# Fitting a nanobody to a DUF3791 domain-containing protein

How can a binder cover a greasy surface that has charged groups scattered across it? This site on a DUF3791 domain-containing protein from Bacteroidales is mostly helical, with leucine, isoleucine, methionine and aromatic side chains lying among glutamates. Hydrophobic groups benefit from burial, whereas a carboxylate pays for losing water unless it finds a polar partner.

Target sequence: MEYCKEEKLEWTIIFIHEFGKRFGLTMKQAFNYLNRFSGIDFIDKHYGYVHTQSFESMVEDIAGLCRRKGGQLS

Starting nanobody (VHH): EVQLVESGGGLVQPGRSLTLSCAASGFTVSTNLGGWYRQAPGKQRELVAAIFDDFTFYADSVKGRFTISRDNAKNSIYLQMNSLRPEDTALYYCAIRLIIRATATLGELKKYWGQGTQVTVSS

Each mutant is made from the current lead, initially the starting nanobody, and ranked against it. All structures and binding outcomes are a computer model's predictions about the interface, and none is measured. Residues are numbered sequentially along each chain, without an antibody numbering scheme.

## 1. F52N/F55W/L109P

In CDR2, binder Phe52 rests on target Ile13, Ile14 and His17, and binder Phe55 on target Ile13, Met27 and Phe31. CDR3's Leu109 meets the target's own Phe55. What happens when they become asparagine, tryptophan and proline, respectively?

Computed binding goes down sharply, and no reliable pose emerges. Disrupted hydrophobic packing is plausible, but no single replacement can be blamed.

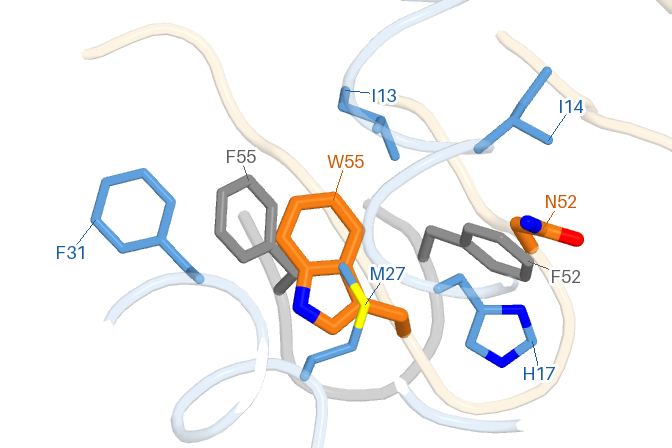
F52N and F55W, with old side chains in gray, new ones in orange, and target Ile13, Ile14, His17, Met27 and Phe31 in blue. Throughout, dashed lines are the polar contacts of just the one model drawn; a bond that most other predictions lack is treated as absent in the text.

## 2. L109E

Can glutamate stand in for binder Leu109 against target Phe55?

The replacement is computed to be unfavorable. Glu109 keeps no stable contact, although framework Tyr37 gains a hydrogen bond to target Glu10. A carboxylate probably suits neither the aromatic ring nor the acidic surroundings.

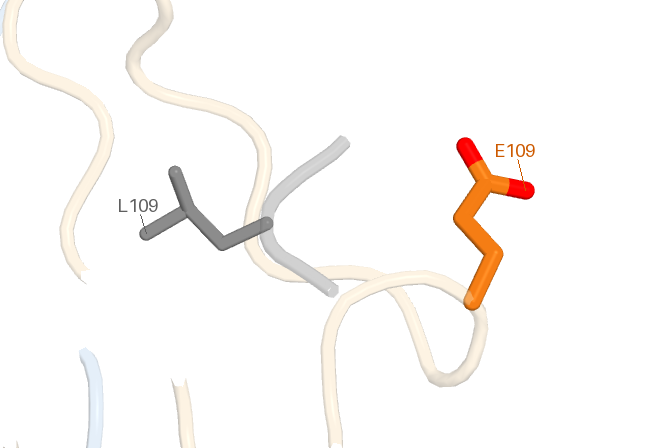
L109E, with the earlier binder superimposed on the new pose.

## 3. F57Y

Binder Phe57, in CDR2, leans on target Leu9. Does adding tyrosine's hydroxyl matter?

Predicted binding is about the same, and the current lead stays. Tyr57 still meets Leu9, so the hydroxyl seems to add little.

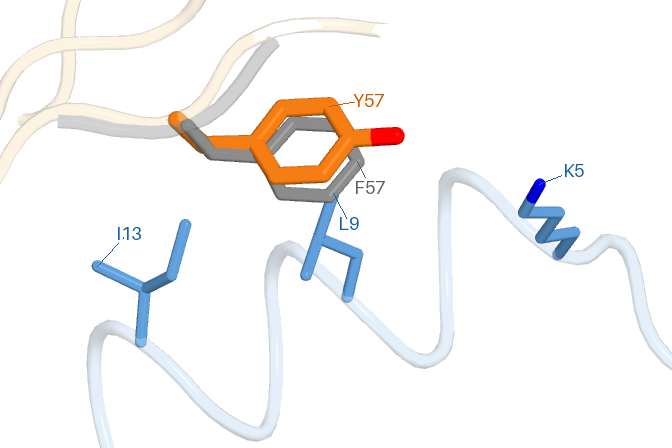
F57Y beside target Lys5, Leu9 and Ile13.

## 4. F52G/D54M/T105N

Binder Phe52 covers target Ile13, Ile14 and His17, binder Asp54 grazes target Met27, and CDR3's Thr105 touches target Gln53. How do glycine, methionine and asparagine fare in their places?

This is a far poorer predicted binder, with no dependable pose. Removing the side chain at 52 may leave a gap, though the other replacements could contribute.

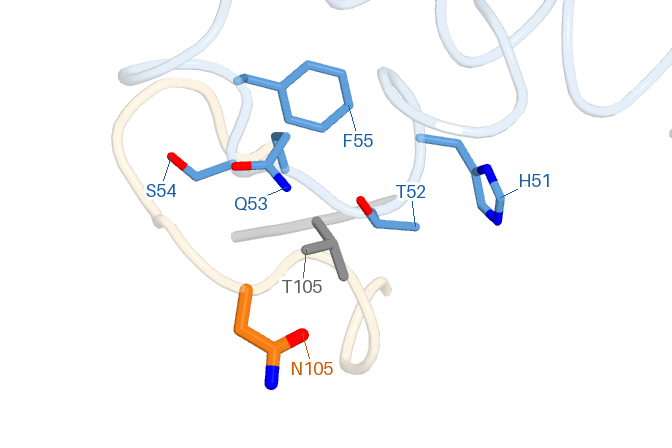
T105N, overlaid on the earlier design's pose, with target His51 through Phe55.

## 5. F57S

Does binder Phe57 need its ring to meet target Leu9, or will serine do?

Serine is predicted to be tolerated, without displacing the current lead. It still touches Leu9. Binder Ile100 takes over from Phe52 and Ile99 against target Ile14, and binder Asp53 leaves target Met27. The ring appears dispensable.

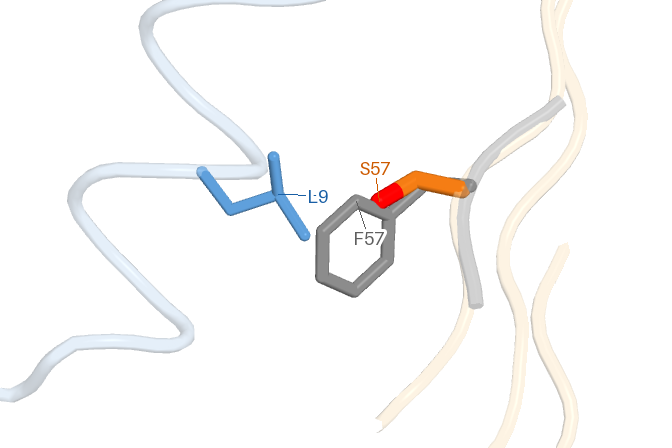
F57S next to target Leu9.

## 6. A50S/A104N/L109R

CDR2's Ala50 brushes target Ile13, while in CDR3 Ala104 makes a backbone-to-backbone hydrogen bond with target Phe55 and Leu109 lies against that same residue. What do serine, asparagine and arginine bring?

Computed binding goes down. Ser50 skims target Leu9 and Ile13, Asn104 keeps the backbone bond, and Arg109 touches target Ile14 and Phe55 while forming a salt bridge with Glu18. However, binder Phe52, Phe55 and Thr105 lose target Ile14, Ile13 and Gln53, respectively, which may outweigh the new charge pair.

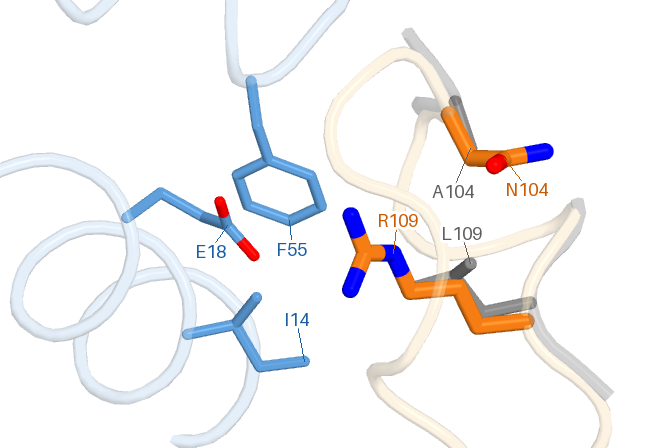
L109R and A104N with target Ile14, Glu18 and Phe55.

## 7. F57I

What if branched isoleucine replaces binder Phe57 against target Leu9?

Computed binding holds roughly level, so the current lead is kept. Ile57 reaches target Ile13 as well as Leu9, but the added contact brings no evident benefit.

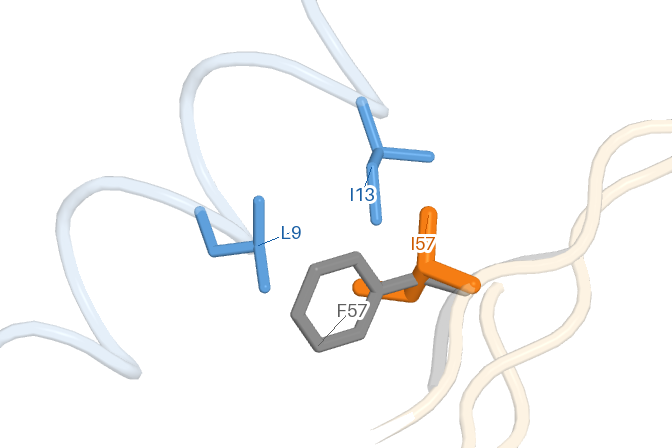
F57I with target Leu9 and Ile13.

## 8. D53L/A104M/T105W

Binder Asp53, in CDR2, touches target Met27, binder Ala104 bonds to the backbone of target Phe55, and binder Thr105 meets target Gln53. Are the more hydrophobic leucine, methionine and tryptophan welcome?

Together they are predicted to be damaging. Leu53 shifts to target His17 and Trp105 to target Thr52, while Met104 retains the backbone bond. Binder Tyr37 gains a hydrogen bond to target Glu10, but binder Phe52 loses target Ile14. The added bulk may unsettle the fit.

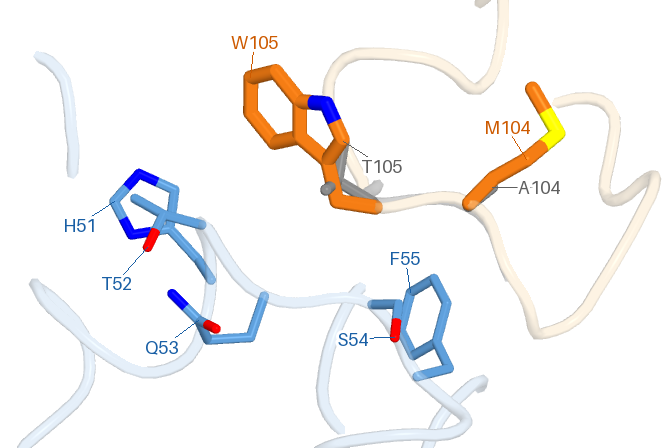
T105W and A104M alongside target His51 through Phe55.

## 9. D53S

Binder Asp53 sits against target Met27. What follows if it shrinks to an uncharged serine?

The replacement is computed to be roughly neutral and is not carried forward. Ser53 only grazes Met27, suggesting that this contact contributes little.

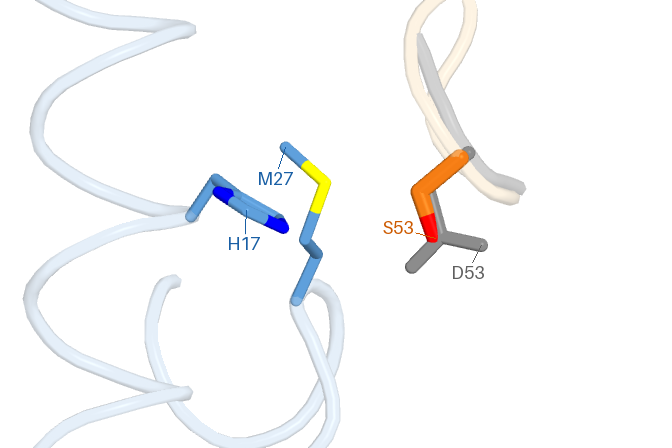
D53S near target His17 and Met27.

## 10. D53T/L109W/K111N

Binder Asp53 and Leu109 touch target Met27 and Phe55, respectively, and CDR3's Lys111 forms a salt bridge with target Glu10. How does a mutant with threonine, tryptophan and asparagine compare?

Computed binding falls steeply, and the pose is too uncertain to read. Asparagine cannot supply lysine's charge and tryptophan may crowd its neighbors, but these effects cannot be separated here.

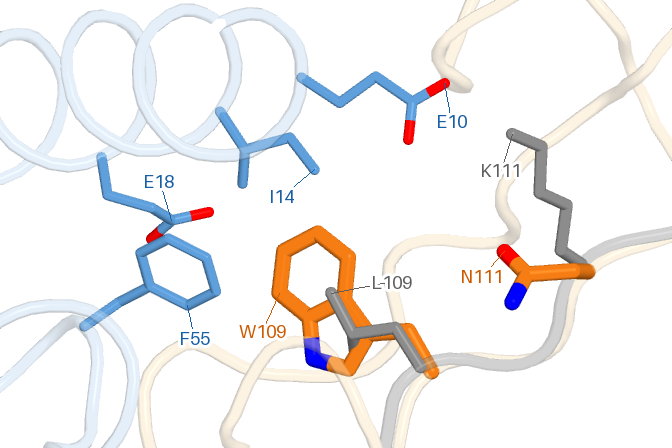
L109W and K111N with target Glu10, Ile14, Glu18 and Phe55.

## 11. F52L

Binder Phe52 spans target Ile13, Ile14 and His17. What does leucine do there?

It gives a better predicted binder, which becomes the current lead. Leu52 contacts target Ile13, His17 and Met27, and binder Tyr37 gains a hydrogen bond to target Glu10. A smaller, branched hydrophobe may nestle against these helices more easily than a flat ring.

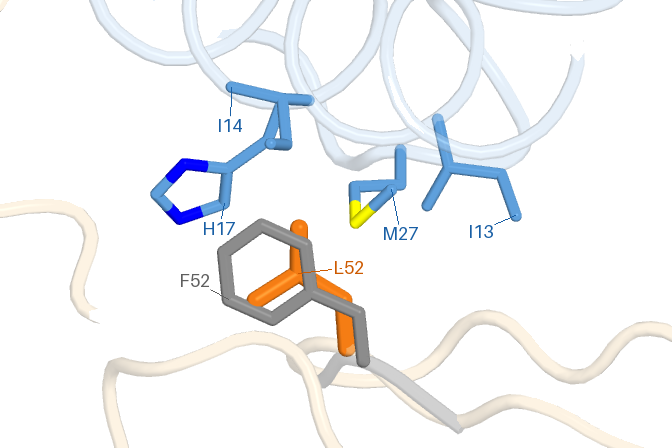
F52L among target Ile13, Ile14, His17 and Met27.

## 12. N32Y/T103S/G107S

Binder Asn32 in CDR1 and Gly107 in CDR3 make no lasting target contact, and binder Thr103 just skims target Ser54 and Glu56. Do a tyrosine at 32 and serines at the other two make a difference?

The combination is predicted to be advantageous and joins the current lead. The replaced positions engage the target no more than before, but binder Thr31, Leu33 and Leu109 gain contacts with target His17, Ile13 and Ile14, respectively. An indirect effect on loop shape is possible, though no one replacement can be credited.

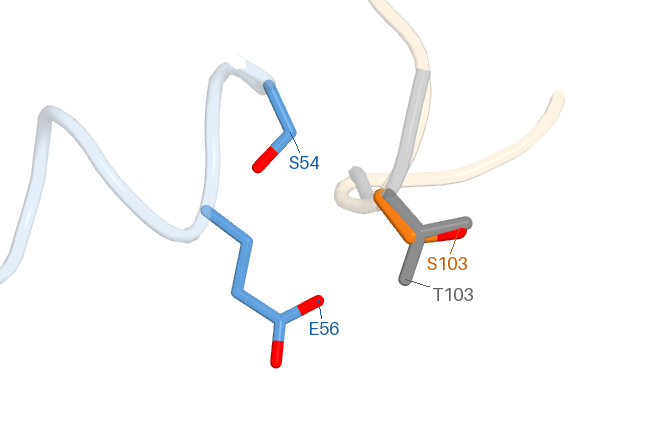
T103S beside target Ser54 and Glu56.

## 13. F57Y

Binder Phe57 still rests on target Leu9. Does tyrosine behave differently in this updated background?

Computed binding again hardly moves, and phenylalanine stays. Tyr57 preserves the Leu9 contact, consistent with an undemanding position.

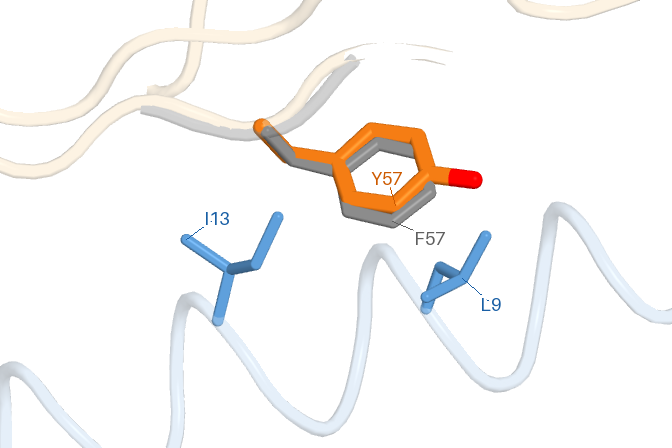
F57Y with target Leu9 and Ile13.

## 14. F55Y/R97K/K111I

Binder Phe55 lies against target Ile13, Met27 and Phe31, while CDR3's Arg97 and Lys111 both form salt bridges with target Glu10. What comes of tyrosine, lysine and isoleucine at these positions?

The set is computed to be strongly unfavorable. Tyr55 loses target Phe31, and although Lys97 keeps its salt bridge, Ile111 has no stable partner. Binder Leu47 also parts from target Leu9, and binder Leu109 from target Ile14 and Phe55. Both reduced charge pairing and looser packing may contribute.

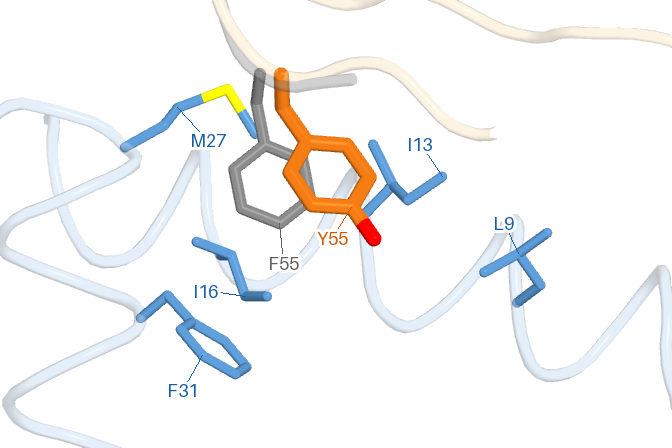
F55Y among target Leu9, Ile13, Ile16, Met27 and Phe31.

## 15. K110P

Binder Lys110, in CDR3, has no persistent contact with the target. What happens when it becomes proline?

Computed binding goes up, making this mutant the current lead. Pro110 has no steady contact either, and the hydrogen bond from binder Tyr37 to target Glu10 disappears, so contacts do not explain the gain. Proline might stiffen the loop between binder Leu109 and Lys111.

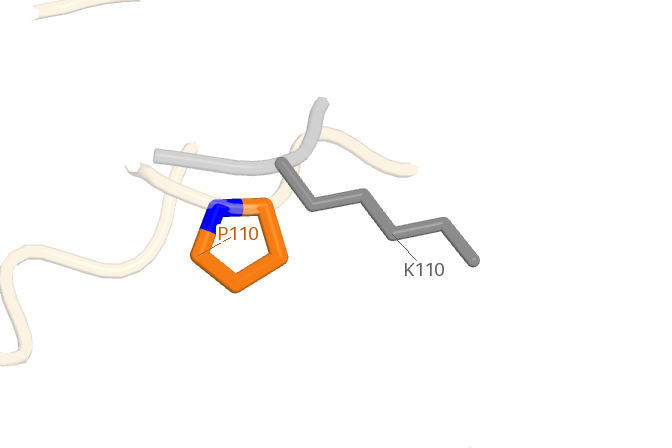
A close view of K110P.

## 16. L106I

CDR3's Leu106 sits among target Glu7, Trp11 and Phe55. Does moving its branch point, by switching to isoleucine, matter?

The replacement is predicted to be tolerated, with no clear gain, and leucine stays. Ile106 keeps Trp11 and Phe55 and trades Glu7 for target Glu10, to which binder Tyr37 again hydrogen-bonds. Either isomer seems able to cover the aromatic patch.

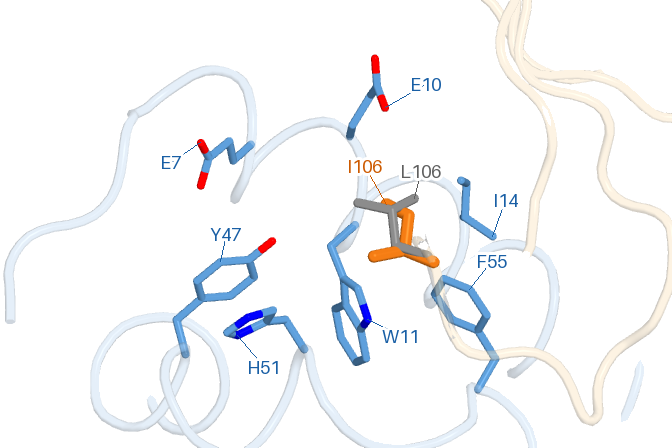
L106I with nearby target residues, including Glu7, Glu10, Trp11 and Phe55.

## What this target wants from a binder

The best design overall is mutant 15, which carries N32Y/F52L/T103S/G107S/K110P and is a far better predicted binder than the start, with a confidently modelled interface.

Final sequence: EVQLVESGGGLVQPGRSLTLSCAASGFTVSTYLGGWYRQAPGKQRELVAAILDDFTFYADSVKGRFTISRDNAKNSIYLQMNSLRPEDTALYYCAIRLIIRASATLSELPKYWGQGTQVTVSS

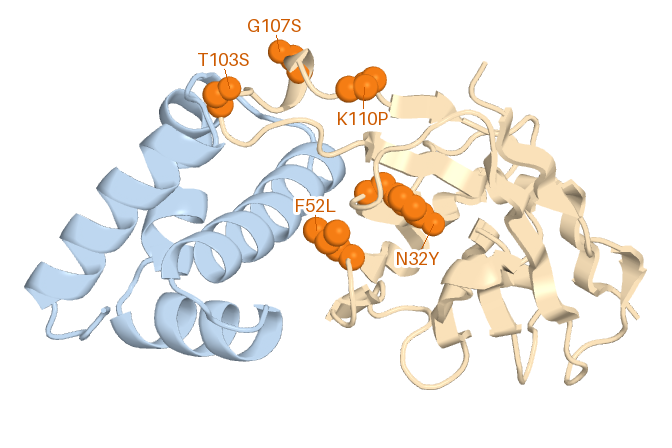
The final complex, with the target in pale blue, the binder in pale orange and side chains that differ from the start as orange spheres.

The predictions favor hydrophobic cover for target Ile13, Ile14, Met27 and Phe31, supplied by binder Leu33, Leu52, Phe55 and Ile99, with leucine preferred to phenylalanine at 52. Aliphatic side chains at binder 106 and 109 suit the region around target Trp11 and Phe55.

The favored design also gives polar groups partners. Binder Arg97 and Lys111 offer positive charges to target Glu10, framework Leu47 hydrogen-bonds through its backbone to target Glu6, and binder Ala102 and Ala104 pair with the backbones of target Glu56 and Phe55.

Binder position 57 accepts varied side chains, and 53 tolerates serine. Residues without direct contacts can matter too, as the predicted preference for proline at 110 shows. The predictions argue against glutamate at 109 and against adding bulk at 53, 104 and 105 together. They also disfavor mutants that lose the hydrophobe at 52, alter binder Phe55 or remove the charge at 111, although those warnings rest on combined replacements.